Designing a minibinder against a helix-turn-helix regulator

The target was a helix-turn-helix transcriptional regulator from Eubacteriales.

Target sequence, possibly a single domain of the protein: MCITTKLRTLRLEYGVSLTELAERGGVSNQLISRMELGDVPRTEHKEVLAAAALSGVIAARRASLDGLERNYQASKGQLLIPMEDNDHEL

Starting binder sequence: SSEEKAKELFKEAYKIAKEYLKAKAEGDEEELAKKEEYLGKIKKIAKKVEEELGEEAAEKYLYLIALLLLIVNNGDEEALKKILKFIEEEEKQ

Folding the sequences together gives this model.
Amino acid sequence: MCITTKLRTLRLEYGVSLTELAERGGVSNQLISRMELGDVPRTEHKEVLAAAALSGVIAARRASLDGLERNYQASKGQLLIPMEDNDHEL
Amino acid sequence: SSEEKAKELFKEAYKIAKEYLKAKAEGDEEELAKKEEYLGKIKKIAKKVEEELGEEAAEKYLYLIALLLLIVNNGDEEALKKILKFIEEEEKQ
């Protein structure tokens, strides 16, 4: 029987990489991985580490979507205006 | 010692978080737009703490820094109360 945590279930369900979760929590990939697999004792301190990591991901994704919406509203009606494309060299 | 270094590192992270909270209280939109810079500095300090003490011994300070991340990211009032209580207890020594 495999043991997992709610943290891992949520991370996988919402497409969050282990690296992003660790970076947002300011912890090593190894620590966050062991926490989400249940390989370390559950403590109040580790619950806060997990909360900081997941909340950090949530905050970053909200900021990204807010930015996209701002750019969309500023570009409404002009989404197909040609832009410079460095990959194709004009 | 390593613990003294970790405590100094935490105090540095706390100052960074306080600067952000001051900007938030004052409605300083220019500084609030730099949220990722504040977070980046705090996270660098967390990595230094883990390097100085190793994962197990660093857990206390990583927890305290995680509280700072919750405060800066989310305005987490419970995390703020815990940080202020820790600081108050340190000043009573």
């Amino acid at each position: 029987m495999c043991i997992t945590t709610k943290l891992r279930t949520l991370r996988l369900e919402y497409g969050v990489s282990l690296t992003e979760l660790a970076e947002r929590g300011g912890v090593s990939n190894q620590l966050i991985s062991r926490m989400e697999l249940g390989d370390v004792p559950r403590t109040e301190h580790k619950e806060v580490l997990a909360a900081a990591a997941l909340s950090g991901v949530i905050a970053a994704r909200r900021a990204s979507l807010d930015g996209l919406e701002r750019n969309y509203q500023a570009s409404k009606g002009q989404l197909l205006i040609p832009m410079e494309d460095n990959d194709h060299e004009l | 010692s390593s613990e003294e270094k970790a405590k100094e590192l935490f105090k540095e992270a706390y100052k960074i978080a306080k600067e952000y909270l001051k900007a938030k209280a004052e409605g300083d939109e220019e500084e609030l737009a730099k949220k990722e810079e504040y977070l980046g500095k705090i996270k660098k300090i967390a990595k230094k703490v883990e390097e100085e003490l190793g994962e197990e011994a660093a857990e206390k300070y990583l927890y305290l820094i995680a509280l700072l991340l919750l405060i800066v990211n989310n305005g987490d009032e419970e995390a703020l109360k815990k940080i202020l209580k820790f600081i108050e207890e340190e000043e009573k020594q």

Every structure and effect described here came from computational prediction rather than measurement.

The binder with L70S was predicted to bind the target less avidly than the baseline, which at this point was the starting design. L70, on the binder's third helix, had rested against the target's A52. With serine there, the binder could not be placed reliably on the target, so any explanation is an inference. A small polar side chain probably could not reproduce leucine's nonpolar fit.

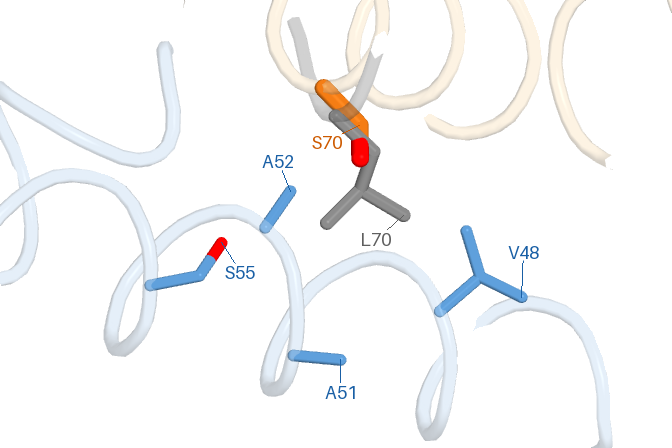
L70S, with the old side chain in gray, the new one in orange, and target residues V48, A51, A52 and S55 in blue. Only one of the repeated predictions is pictured each time, with dashes for its possible hydrogen bonds; a bond that most other predictions lack is treated as absent in the text.

With A46W, the prediction was that the binder might well bind less avidly. A46, on the binder's second helix, had sat against the target's G26, and the variant had no dependable binding arrangement. Glycine lets a neighbor come right up to the backbone, so there was probably little room for tryptophan's double ring.

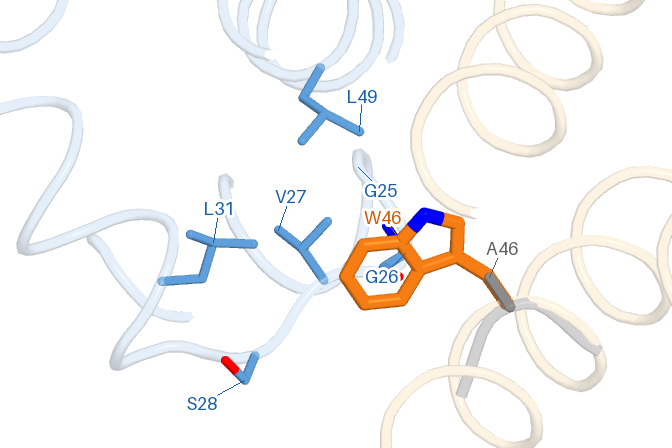
A46W laid onto the earlier design's pose, with target residues including G25, G26, V27 and S28.

Y63F in the binder was expected to lower affinity for the target. The tyrosine, on the third helix, had lain against the target's H45 and V48. Phenylalanine kept the ring and removed only the hydroxyl, yet the modelled complex became uncertain. The hydroxyl had shown no hydrogen bond to the target, so the contacts did not explain the loss.

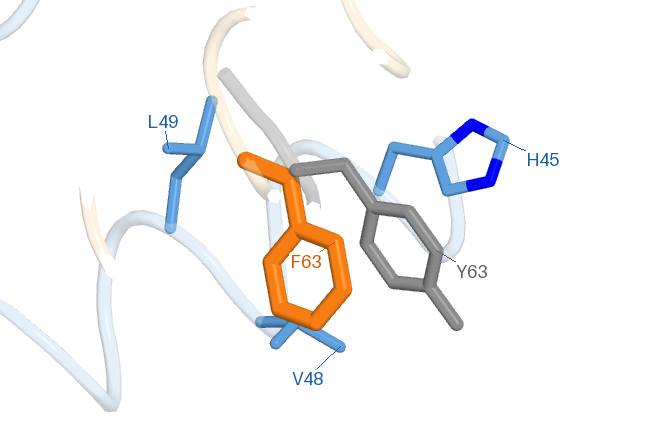
Y63F beside target residues H45, V48 and L49.

L67F on the binder sent predicted binding down against the baseline. L67, one helical turn beyond Y63, had touched the target's V48, and the variant settled into no clear position. Both side chains are hydrophobic, which suggested that this spot also depended on leucine's size and branched shape.

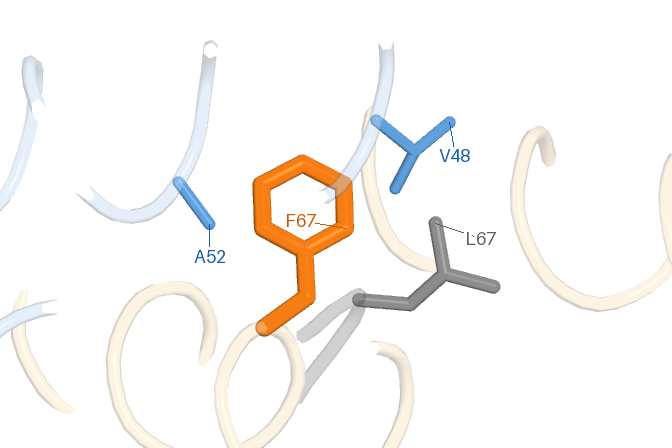
L67F with target residues V48 and A52.

The binder with N73S was expected to hold the target less avidly than the baseline. N73, near the end of the third helix, had met the target's A59, while serine left the binder's placement in doubt. Asparagine's particular length and shape may have suited that contact.

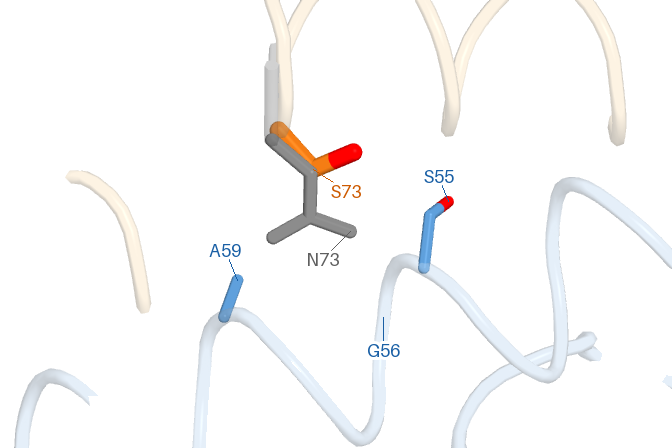
N73S near target residues S55, G56 and A59.

With L70Q, weaker binding looked likely in the prediction. The binder's leucine contact with target A52 gave way to a complex too uncertain to interpret. Glutamine is much closer to leucine in size than serine is, so bulk alone seemed insufficient, and a polar amide probably made a poor partner for alanine's methyl group.

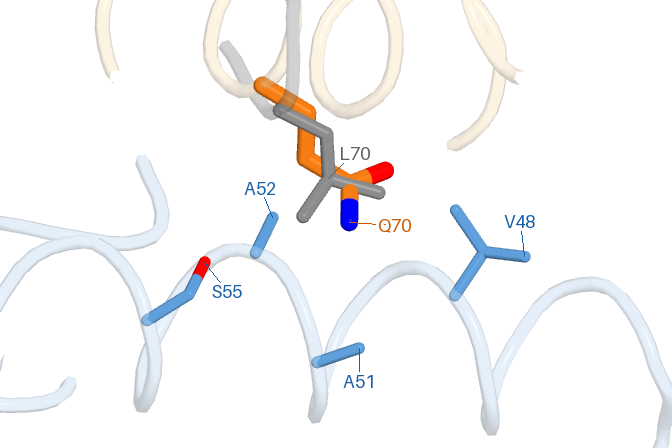
L70Q facing target residues V48, A51, A52 and S55.

L70N in the binder was expected to reduce affinity. Asparagine branches at the same point as leucine, but putting it opposite the target's A52 produced no trustworthy arrangement. A similar outline apparently could not make up for the loss of a hydrocarbon surface.

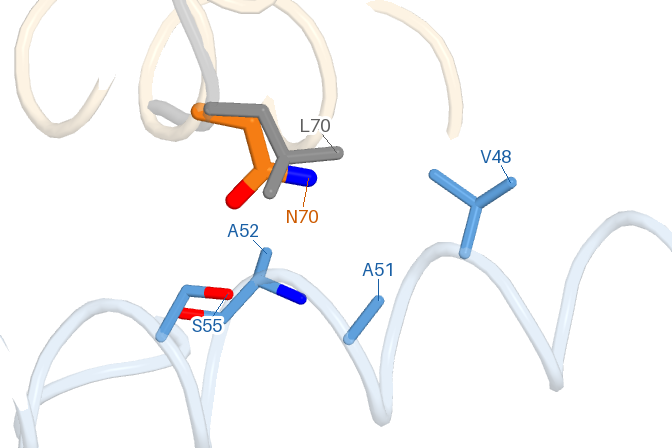
L70N laid onto the earlier design's pose, with target residues V48, A51, A52 and S55.

For L70W on the binder, computed binding fell below the baseline. Tryptophan offered plenty of nonpolar surface in place of the leucine on target A52, but no convincing complex emerged. Its broad, rigid rings may have been too large for the space between the helices.

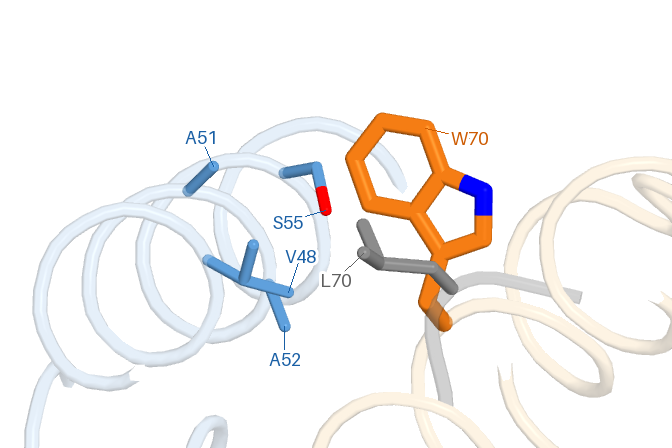
L70W alongside target residues V48, A51, A52 and S55.

The binder with L70F was modelled as binding less avidly than the baseline, and its position on the target was unresolved. Three polar and two aromatic replacements had now fared worse than leucine. The patch around target A52 appeared to need both nonpolar character and a close fit.

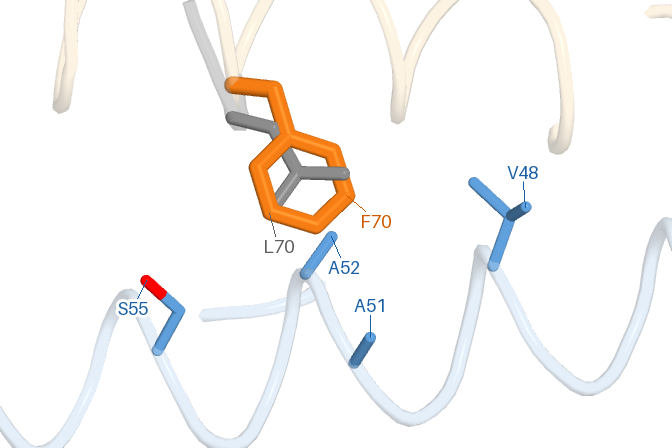
L70F opposite target residues V48, A51, A52 and S55.

With E36K, the prediction suggested that the binder might well bind much as before. E36, on the second helix, had formed a salt bridge with the target's R24, whereas lysine found no lasting partner. Reversing the charge made little difference, so that bridge probably contributed little here. The mutation was not carried forward.

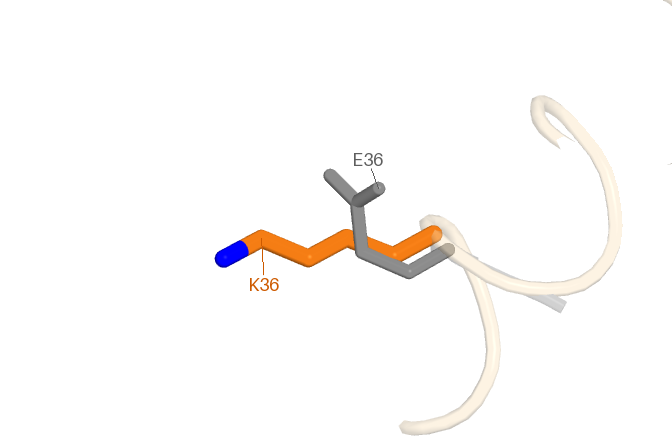
E36K with the old binder laid onto the new pose and no target residue close enough to be drawn.

L67K in the binder was expected to weaken affinity. It replaced the leucine against target V48 with a charged side chain, and the binding geometry became unreliable. Burying lysine against valine would cost it its surrounding water with no opposite charge in return. Like phenylalanine, it seemed unable to match leucine's nonpolar fit.

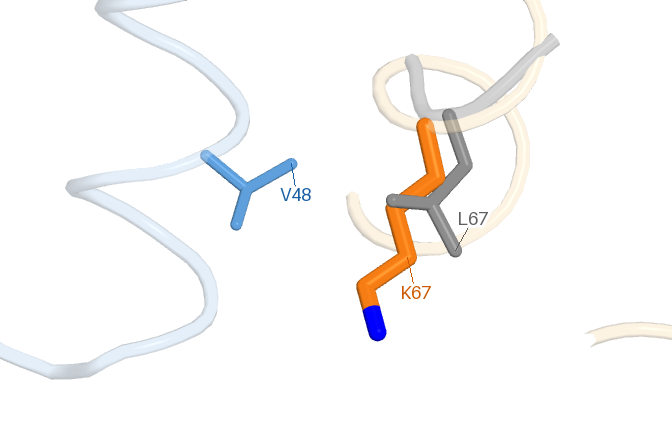
L67K next to target residue V48.

A66T on the binder lowered predicted binding relative to the baseline. A66, midway along the third helix, had nestled against the target's V48 and L49, and threonine yielded no well-defined complex. Its extra methyl and hydroxyl, branching close to the backbone, may have crowded this nonpolar spot. Threonine also suits a helix less well than alanine.

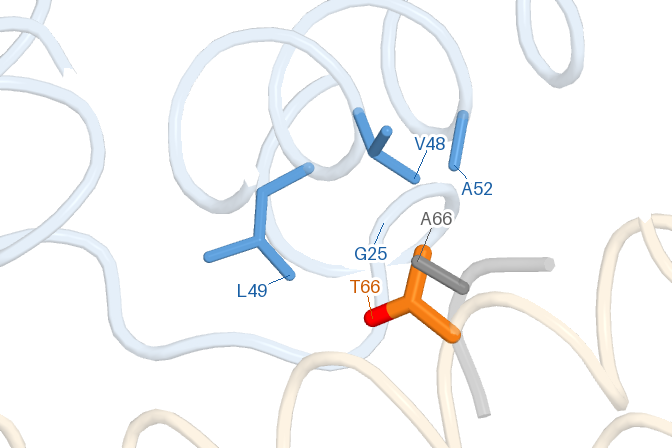
A66T among target residues G25, V48, L49 and A52.

The binder with L69K was predicted to bind less avidly than the baseline. L69, on the third helix, had covered the target's G25, and the lysine variant could not be positioned with any certainty. A charge was probably unwelcome in so close a contact. The starting design remained the baseline.

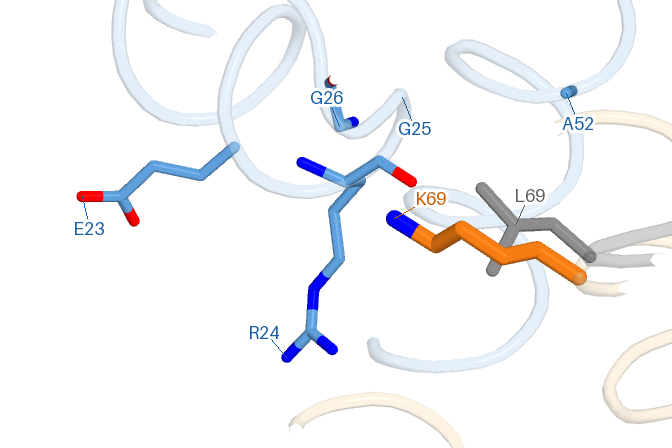
L69K laid onto the earlier design's pose, with target residues E23, R24, G25, G26 and A52.

With L9A, the prediction was that the binder might well bind more avidly. Neither leucine nor alanine at this site on the first helix kept any regular contact with the target. The binder shifted its position, however, bringing its K47 against target G26 and V27, and its E50 into packing contact with target S28. The benefit seemed indirect, perhaps because a smaller side chain let the binder's helices settle differently. L9A joined the baseline.

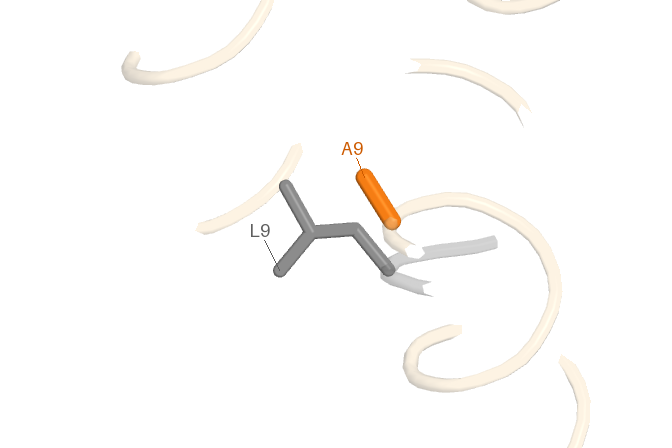
L9A in the binder, with no target residue near enough to be drawn.

K43Y in the binder was expected to raise affinity greatly over the L9A baseline. K43, on the second helix, had leaned on the target's R24 and G26, putting its positive charge close to the arginine's. Tyrosine lay against target E23 and R24 and formed a hydrogen bond with R24. It probably helped by removing the repulsion while supplying a flat ring and a polar tip. The gain came despite the loss of a salt bridge between binder E55 and target K46, and the baseline became L9A+K43Y.

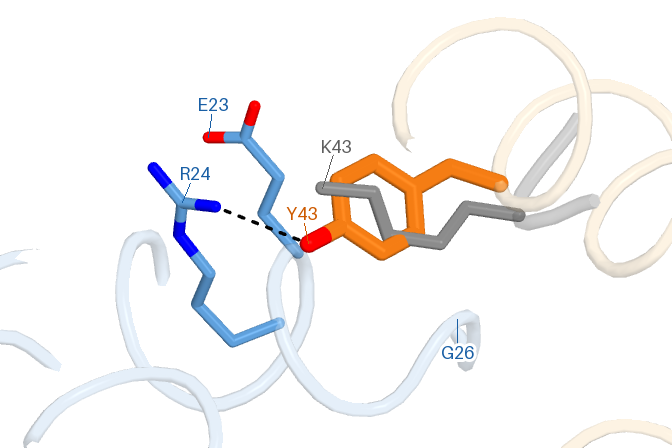
K43Y beside target residues E23, R24 and G26.

L39A on the binder took computed binding below that baseline. L39, on the second helix, had only grazed the target's R24, and alanine made no consistent contact. Elsewhere, binder E36 and E55 lost their salt bridges to target R24 and R34, respectively, and binder L69 came away from target G25. In exchange, binder E36 met target A60, binder E50 met target V27, and the backbones of binder K47 and target G26 formed a hydrogen bond. The leucine may have supported a better overall arrangement, and it was retained.

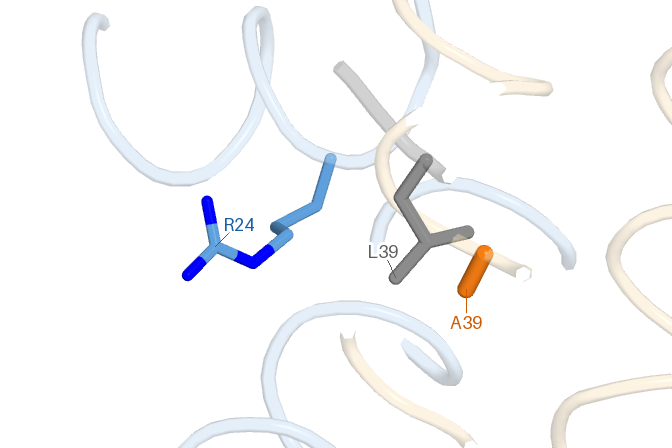
L39A near target residue R24.

The binder with E59D was predicted to bind more avidly than the baseline. E59, on the third helix, had made a hydrogen bond to target T43, touched H45 and formed a salt bridge with K46. Aspartate kept the latter two contacts and moved its hydrogen bond to the target's H45. Being one carbon shorter, it may have held the same negative charge in a better position with less flexibility. E59D was added to the baseline.

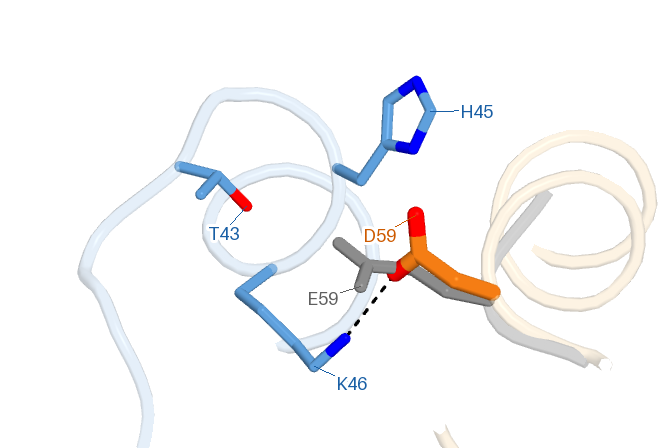
E59D with target residues T43, H45 and K46.

With N73Q, less avid binding looked likely in the prediction. Binder N73 had rested on target A59, while the longer glutamine made a hydrogen bond to the backbone of target G56. Binder L69 gained contact with target A52, but binder Y43 lost contact with target E23. Together with N73S, this suggested that asparagine's reach suited the site better than a shorter or longer one, and the mutation was dropped.

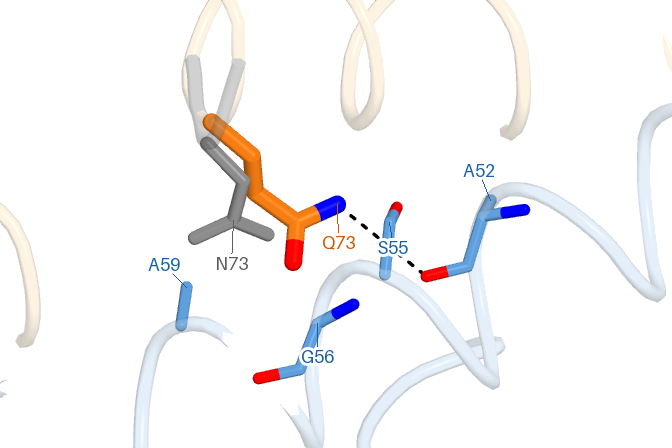
N73Q near target residues A52, S55, G56 and A59.

The best design overall was L9A+K43Y+E59D. It had a confidently modelled interface and was predicted to bind far better than the starting design.

Final binder sequence: SSEEKAKEAFKEAYKIAKEYLKAKAEGDEEELAKKEEYLGKIYKIAKKVEEELGEEAADKYLYLIALLLLIVNNGDEEALKKILKFIEEEEKQ

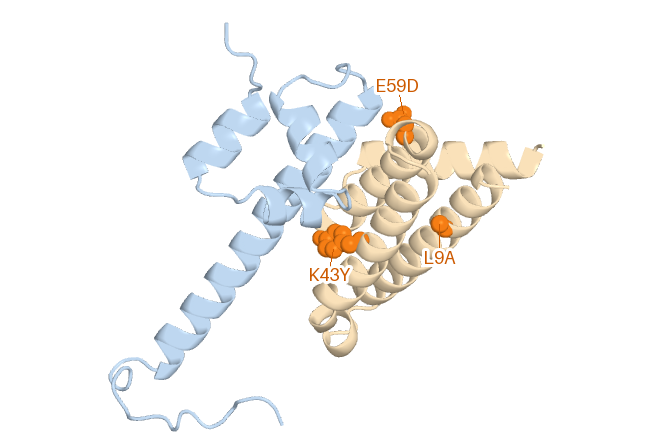
The whole final complex, with the target in pale blue, the binder in pale orange, and the side chains changed by L9A+K43Y+E59D as orange spheres.

For this target, the predictions favored a closely fitted, mostly nonpolar face on the binder's third helix. That meant tyrosine at binder position 63 against target H45 and V48, a small alanine at 66 against target V48 and L49, and leucines at 67, 69 and 70 against target V48, G25 and the A51–A52 patch, respectively. Binder A46 suited the close approach to target G26, and binder N73 suited target A59.

Around that face, the predictions favored tyrosine at binder position 43, which gave the largest gain beside target E23 and R24, and a short acidic side chain at 59 beside target H45 and K46. Alanine at binder position 9 appeared to help indirectly, while leucine at 39 was worth keeping despite its slight contact. The final model also paired binder E50 with target S28, E55 with target R34 and once more K46, N74 with target S55, and K82 with target E44, though no variant changed those binder residues.

The changes the predictions disfavored were polar or charged replacements for the interface leucines, extra bulk at binder positions 46, 66, 67 and 70, loss of the hydroxyl at 63, and a shorter or longer side chain at 73. Binder position 36 tolerated a charge reversal, but at position 43 a positive charge next to the target's R24 appeared best avoided.